The binding site on MORN repeat-containing protein 2 poses a problem of mixed chemistry: a binder must cover a sheet of aromatic and aliphatic side chains while accommodating the polar and charged loops around it. All structures and binding outcomes here are computed, and none has been measured.

Target sequence: MSEESGLSDEGPRKVSYIFPNGDSYEGESIKSESGVVMRSGPGTQISANGVVYTGDWQEDQMNGRGTVAYPSGAIYEGELKDNRYHGRGTYTFPDGSKYTGAFFNNRLEGEGTFTCPKGLVWTGDFHGKAALGLKLQHNF

Starting binder, 67 residues: QEVVVRYNVNDDDDVDDDDDPLLVLRILRVFSRLLAAGVKRARVEYVDDDGEERTARMSKGGITFEQ

Modelled complex:
């Protein structure tokens, strides 16, 4: 058996690690078939540039549900795939305005709702560079 | 009477990318501020991620992003 096919029987392990680029990780990990330790399962990464991700990982990529907090104060909460916003999520700007809806490959895609800080709500279809038929909804 | 706004991405402190996947939302923030100020009809002229000049319009009850 090659070492690549001899993956450890050990389940997820909790680690605390600082990568050479200055990123830090605290969370679960697994060992790959080649013996490489990979982020997998729940964990928190603080990037050297100050971005904080708390959520699910699969093989060193953000995959599943999580929260990304940016130094600006912006926050994404929702589904991610391969390090990108993907599926349902909410992006909140530092001023409190937010979008809730679908994302595909970091871009807006599908039905969604935009809410400004004063509570005005816009609903419609969002597609990357455009939104179609947005209508103002009742204020709360 | 339609209010005209020329949106420049450099006026937004949150944007440092040449690829802004949230540009639509930033334009909506402009319209929201205009609505709060009593403006009922407006258009926003902007440049998209591809460098193309675009227009979005707000009128009674809706916003349209023109192709």
């Amino acid at each position: 058996m090659s070492e690549e096919s001899g993956l450890s029987d050990e389940g997820p392990r909790k680690v605390s690690y600082i990568f050479p680029n200055g990123d830090s990780y605290e969370g679960e990990s697994i060992k790959s078939e080649s013996g490489v330790v990979m982020r997998s399962g729940p964990g928190t990464q603080i990037s050297a540039n100050g971005v904080v991700y708390t959520g699910d990982w699969q093989e060193d990529q953000m995959n599943g549900r999580g929260t990304v907090a940016y130094p600006s104060g912006a926050i994404y909460e929702g589904e991610l795939k391969d390090n990108r916003y993907h599926g349902r999520g909410t992006y909140t700007f530092p001023d409190g305005s937010k979008y809730t809806g679908a994302f595909f490959n970091n871009r807006l895609e599908g039905e969604g709702t935009f809410t400004c800080p004063k509570g005005l709500v816009w609903t419609g279809d969002f597609h990357g560079k455009a939104a179609l038929g947005l209508k103002l909804q009742h204020n709360f | 009477q339609e209010v005209v706004v020329r949106y420049n991405v450099n006026d937004d402190d949150d944007v440092d990318d040449d690829d802004d996947p949230l540009l639509v939302l930033r334009i909506l923030r402009v319209f929201s501020r205009l609505l709060a100020a009593g403006v009922k009809r407006a258009r926003v002229e902007y440049v998209d991620d591809d460098g193309e000049e675009r227009t979005a319009r707000m009128s009674k009850g809706g916003i349209t992003f023109e192709q």

Each step alters the current lead, the best design up to that point, and substitutions always refer to the binder.

The first step, L28K, replaces a helix leucine that rests against target Phe114, Phe126 and Leu134. With L28K introduced, predicted affinity falls sharply. The variant cannot be placed reliably on the target, probably because burying a charge among these nonpolar side chains is costly.

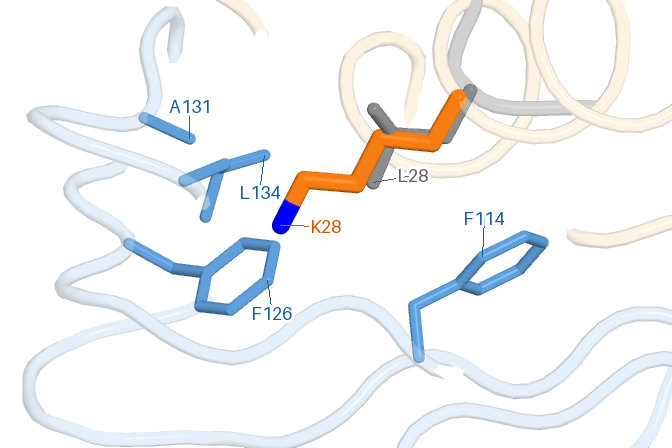
L28K laid onto the earlier pose, with the old side chain gray, the new one orange and target Phe114, Phe126, Ala131 and Leu134 blue. In every panel, a dashed line is a polar contact in that particular model; a bond that most other predictions lack is treated as absent in the text.

D14T/L25F changes a loop aspartate touching target Pro94 and a helix leucine surrounded by target Phe93, Tyr99, Leu108, Phe114 and Phe126. Of the two designs, the current lead is the better predicted binder. No dependable bound structure emerges for the variant. A rigid ring may crowd the leucine's pocket, although the two substitutions cannot be judged separately.

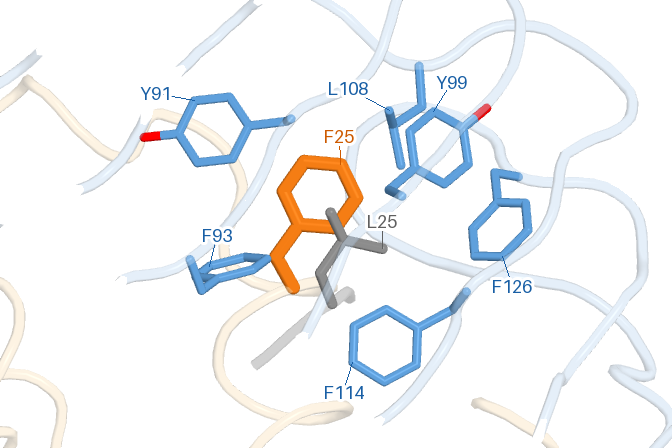
L25F among target Phe93, Tyr99, Leu108, Phe114 and Phe126.

D19G/V24L alters a loop aspartate with no stable partner and a helix valine lying against target Phe126, Lys129 and Ala130. The pair is expected to leave the strength of the complex about the same, and is not kept. Binder Leu24 retains target Lys129 and Ala130 but loses Phe126, while binder Phe65 gains a backbone hydrogen bond to target Ala131. Small gains and losses may cancel.

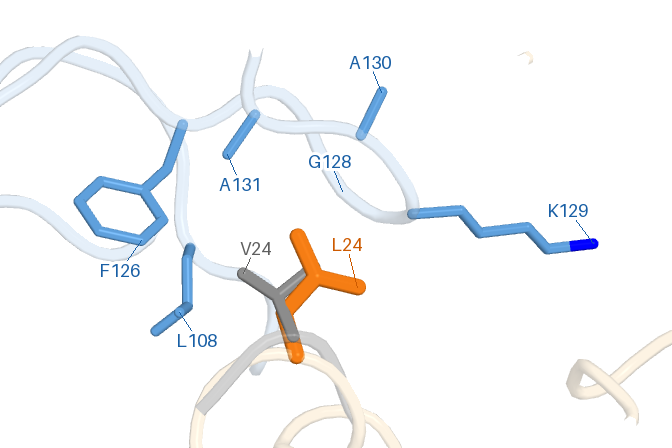
V24L beside target Phe126, Lys129 and Ala130.

R29G removes a helix arginine that lies on target Phe93 and Phe114 and forms a salt bridge with target Asp95. Relative to the current lead, modelled binding deteriorates. Glycine only grazes Phe114, so lost packing and charge pairing are likely causes, perhaps compounded by glycine's low helix propensity.

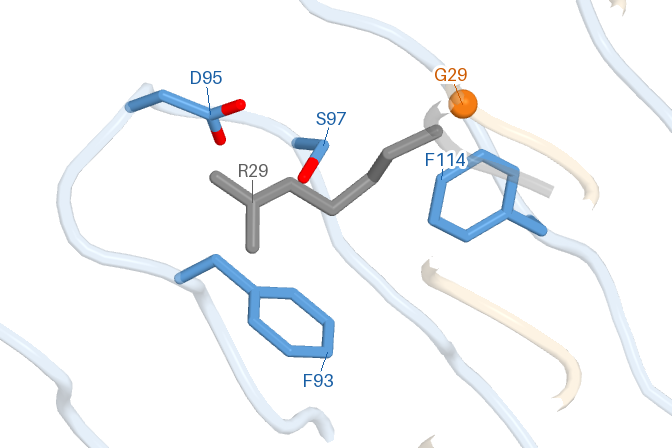
R29G near target Phe93, Asp95, Ser97 and Phe114.

D17P replaces a loop aspartate that has no lasting contact with the target. With proline introduced, computed affinity holds steady, and the lead stays. The proline also has no partner, which may explain the tolerance. New polar contacts elsewhere, including one from binder Asp14 to target Ser72, bring no evident benefit.

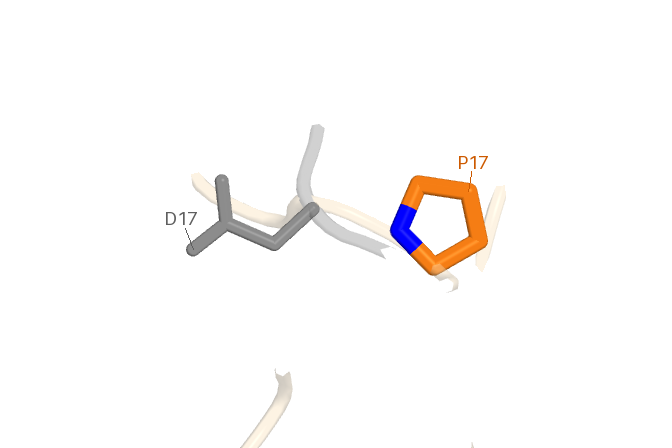
D17P, with no target residue close enough to be drawn.

L25Y/D49A changes the leucine enclosed by target Phe93, Tyr99, Leu108, Phe114 and Phe126, along with a loop aspartate that only brushes target Arg107 and Lys129. Between lead and variant, the lead is predicted to bind far better. The variant's placement is uncertain. Burying a bulky ring and its hydroxyl is a plausible penalty, but D49A may contribute.

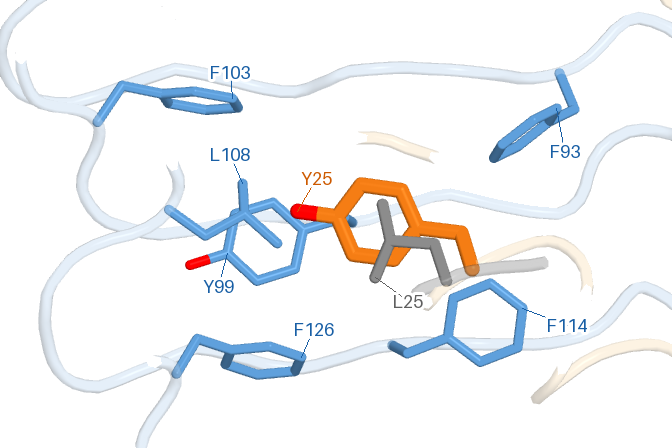
L25Y among target Phe93, Tyr99, Phe103, Leu108, Phe114 and Phe126.

G62E adds a side chain in the binder's fourth strand, where glycine makes only marginal contact with target Trp122 and Leu134. The substitution is expected to strengthen the complex and is carried forward. Binder Glu62 lies against target Lys135. Complementary charge probably helps, and glutamate may also steady the strand better than flexible glycine.

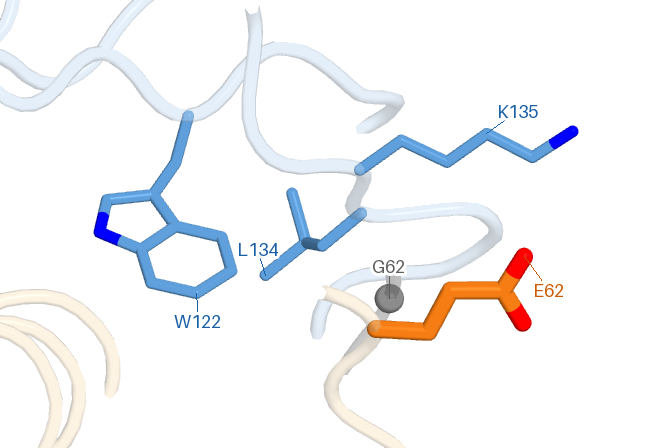
G62E beside target Trp122, Leu134 and Lys135.

D14W/V24F puts aromatic rings in place of the aspartate on target Pro94 and the valine by target Phe126, Lys129 and Ala130. Compared with the current lead, predicted binding worsens. Binder Trp14 finds no stable partner. Binder Phe24 additionally reaches target Leu108 and Gly128, but binder Leu28 loses target Phe126. The ring may disturb neighbouring packing, though either substitution could be responsible.

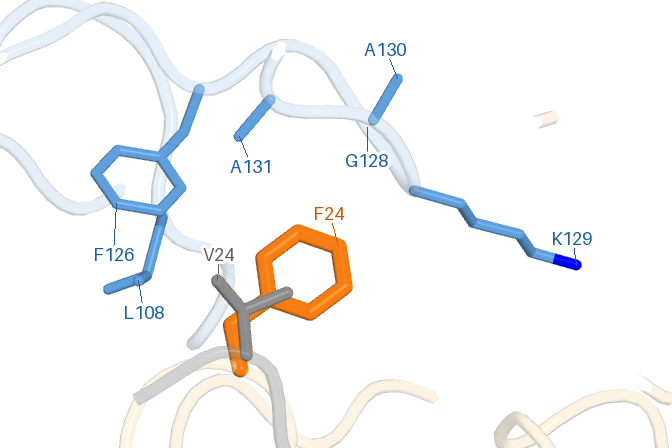
V24F near target Leu108, Phe126, Gly128, Lys129 and Ala130.

I63R replaces a strand isoleucine that contacts target Trp122 and Leu134 and shares a backbone hydrogen bond with the latter. With I63R introduced, modelled affinity falls. The arginine instead engages target Leu136 and His138, and binder Gly61 and Glu62 lose their contacts. This suggests that the strand shifts to keep the charge off the hydrophobic patch.

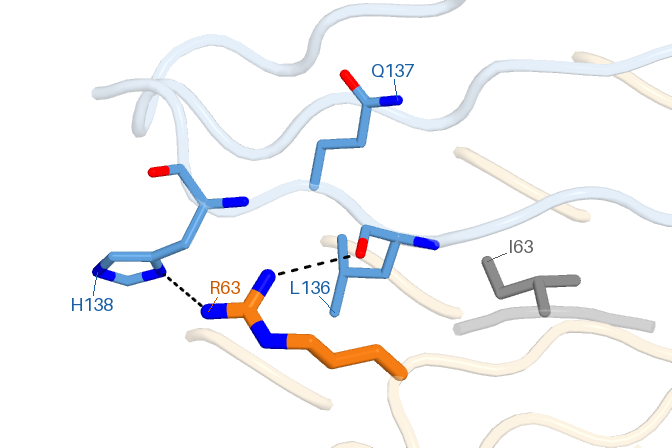
I63R near target Leu136, Gln137 and His138, with the old binder laid onto the new pose.

D19A/L28I changes the unengaged loop aspartate and the helix leucine on target Phe114, Phe126 and Leu134. Of the two designs, the variant is by far the better predicted binder, and it becomes the lead. Binder Ala19 meets target Tyr70, binder Ile28 adds target Trp122, and binder Asp18 gains a hydrogen bond to target Asn49. Better seating of the loop and a closer fit of the helix are both plausible, and neither substitution can take sole credit.

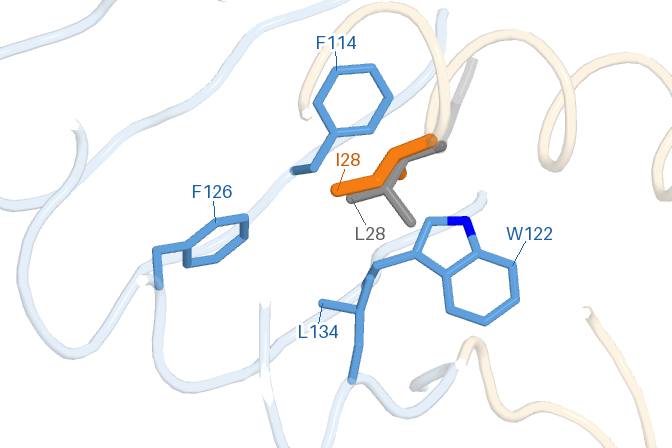
L28I among target Phe114, Trp122, Phe126 and Leu134.

L25M exchanges the leucine now contacting target Phe93, Tyr99, Leu108 and Phe114 for a longer, unbranched side chain. It is expected to weaken the complex. Methionine keeps those partners and adds target Tyr91, so the contacts do not explain the loss. Leucine's compact, branched shape may simply suit this pocket better.

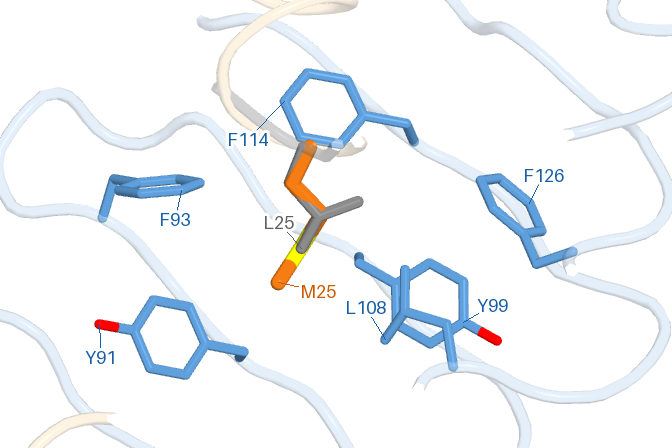
L25M among target Tyr91, Phe93, Tyr99, Leu108 and Phe114.

D20P replaces a loop aspartate shortly before the helix that has no regular target partner. Relative to the current lead, computed binding improves, and the substitution is kept. Binder Pro20 settles against target Tyr85 and Asn106, and binder Val24 regains contact with target Phe126. Proline's ring suits an aromatic face, and its restricted backbone may help to order the loop.

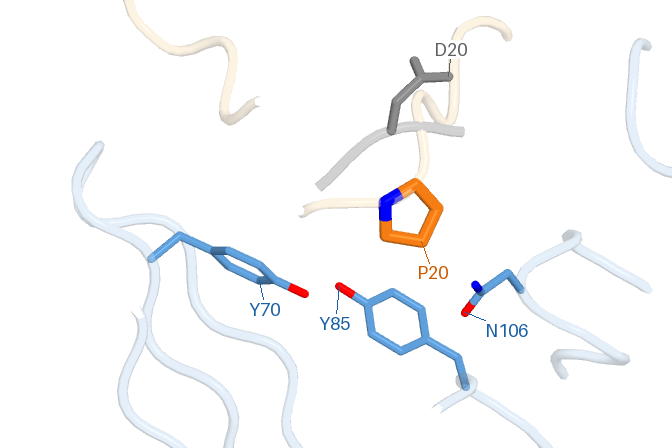
D20P beside target Tyr70, Tyr85 and Asn106.

D16W replaces a loop aspartate that now touches target Tyr70 and hydrogen-bonds to both the side chain and backbone of target Ser72. With tryptophan introduced, predicted affinity drops. The new ring touches only target Pro71, and binder Asp18 leaves target Val51. The likely cost is the loss of a small hydrogen-bond acceptor that secures the loop.

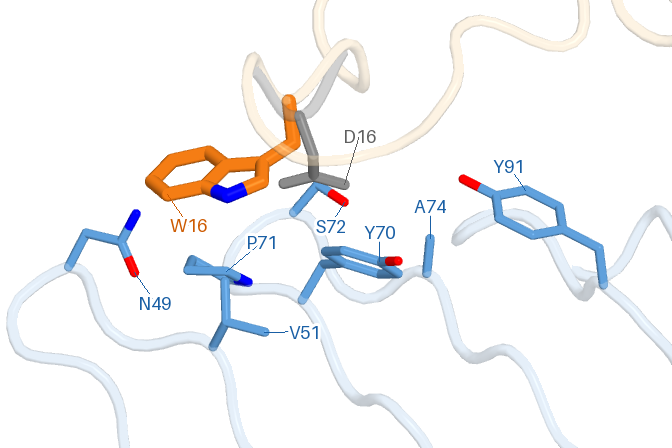
D16W near target Val51, Tyr70, Pro71 and Ser72.

I28V trims a carbon from the isoleucine on target Phe114, Trp122, Phe126 and Leu134. Neither lead nor variant is clearly the better predicted binder, so isoleucine stays. Valine gives up target Phe126, but binder Leu25 picks up that ring, which may compensate.

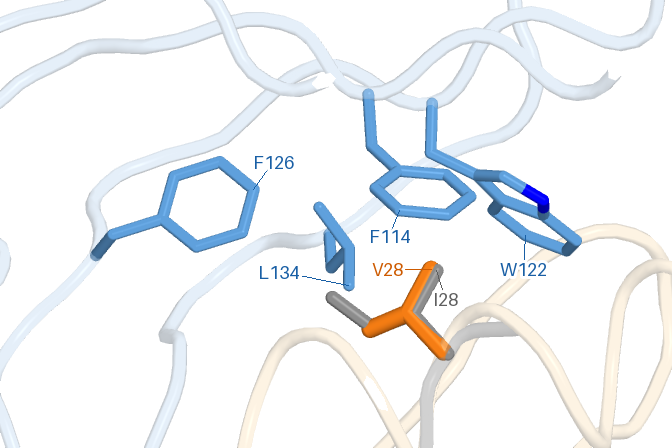
I28V among target Phe114, Trp122, Phe126 and Leu134.

R29M replaces the arginine that runs along target Phe93, Ser97 and Phe114 and pairs with target Asp95. The complex is expected to weaken. Methionine preserves the packing but cannot form the salt bridge. Together with R29G, this suggests that the charged tip matters in its own right.

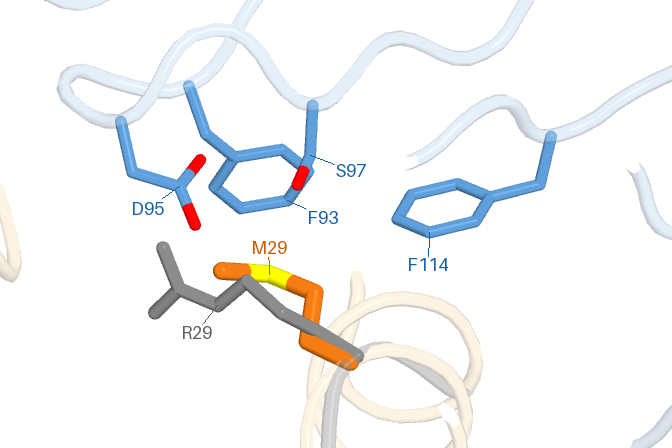
R29M near target Phe93, Asp95, Ser97 and Phe114.

V24L/R26L alters two helix residues, the valine on target Leu108, Phe126, Lys129 and Ala130 and an arginine on target Phe93. Against the current lead, modelled binding deteriorates. Both leucines keep the same partners, so the contacts offer no explanation. Because V24L is tolerated in an earlier pairing, R26L is the likelier cause, though it is not tested alone.

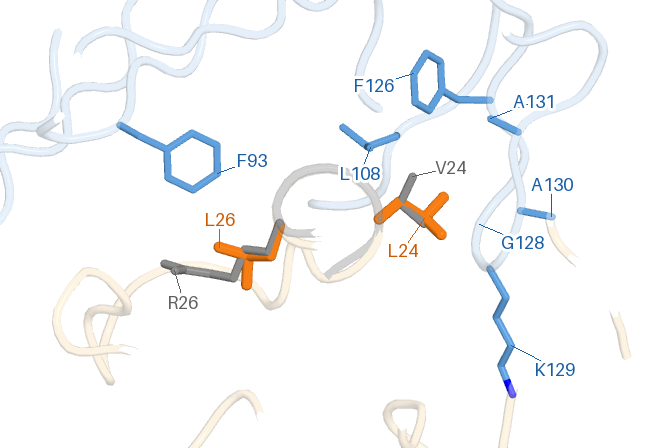
V24L/R26L with target Phe93, Leu108, Phe126, Lys129 and Ala130.

N10D/V24A changes a loop asparagine with no persistent contact and shortens the valine on target Leu108, Phe126, Lys129 and Ala130. With both introduced, computed affinity holds roughly steady, and the lead is retained. Binder Asp10 remains unengaged and binder Ala24 touches only target Ala130, suggesting that the valine's wider contacts contribute little.

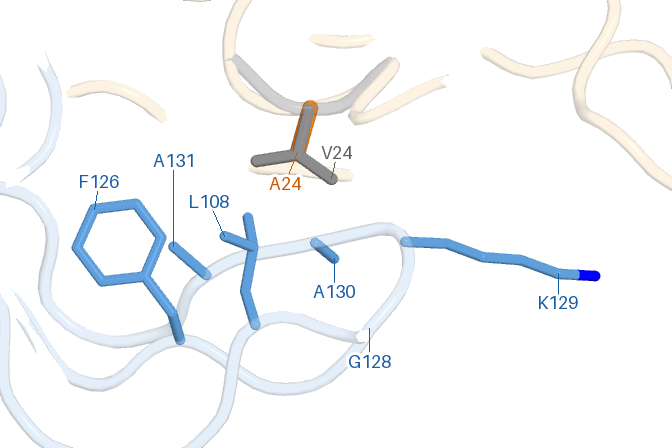
V24A near target Leu108, Phe126, Lys129 and Ala130.

D16I/A19L replaces the aspartate hydrogen-bonded to target Ser72 and the alanine on target Tyr70. Of the two designs, the current lead is predicted to bind better. Binder Leu19 additionally reaches target Tyr91, but binder Ile16 has no stable contact. As with D16W, the missing hydrogen bonds are a likely cause, although crowding by the leucine cannot be excluded.

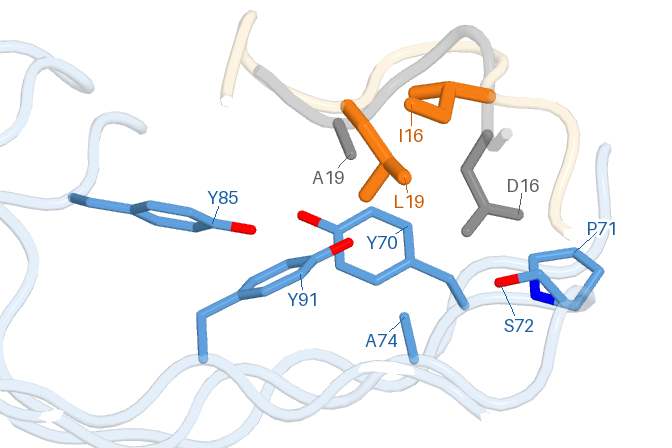
D16I/A19L near target Tyr70, Ser72, Tyr85 and Tyr91.

G61Y replaces a loop glycine whose backbone hydrogen-bonds to that of target Leu136. It is expected to leave the complex about as strong as before, and is not adopted. Tyrosine keeps the bond and also leans on Leu136, so the backbone probably supplies what matters here.

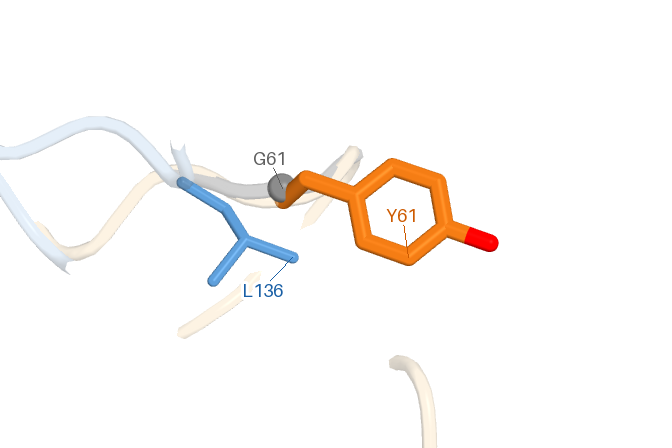
G61Y beside target Leu136.

The best design overall carries D19A/D20P/L28I/G62E. It is predicted to bind far better than the starting design, and its interface is modelled with confidence.

Final sequence: QEVVVRYNVNDDDDVDDDAPPLLVLRIIRVFSRLLAAGVKRARVEYVDDDGEERTARMSKGEITFEQ

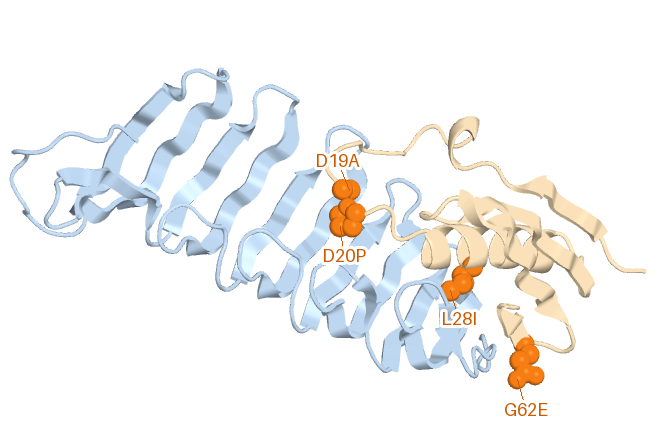
The final complex, with the target pale blue, the binder pale orange and the side chains that differ from the start as orange spheres.

The predictions favor a binder whose helix presents branched aliphatic side chains to the target's aromatic sheet, with leucine at position 25 and isoleucine or valine at 28. Beside them, binder Arg29 supplies both packing and a salt bridge to target Asp95, and binder Arg26 is probably worth keeping. On one flank, the preferred binder strand pairs with the target backbone, placing Ile63 on target Trp122 and Leu134 and Glu62 next to target Lys135. On the other, the preferred binder loop offers Asp16 to target Ser72 and Pro20 to target Tyr85, with Ala19 on target Tyr70, although alanine's benefit is seen only together with L28I.

Binder positions 10, 17 and 61 tolerate the substitutions tried, and position 24 appears to accept aliphatic residues of several sizes. The predictions disfavor positive charge at binder positions 28 and 63, methionine and probably aromatic rings at 25, uncharged replacements at 29, and bulky hydrophobic residues at 16. Reaching more target residues does not by itself improve predicted binding, which appears to depend on matching shape in the hydrophobic centre while preserving the polar pairings at its rim.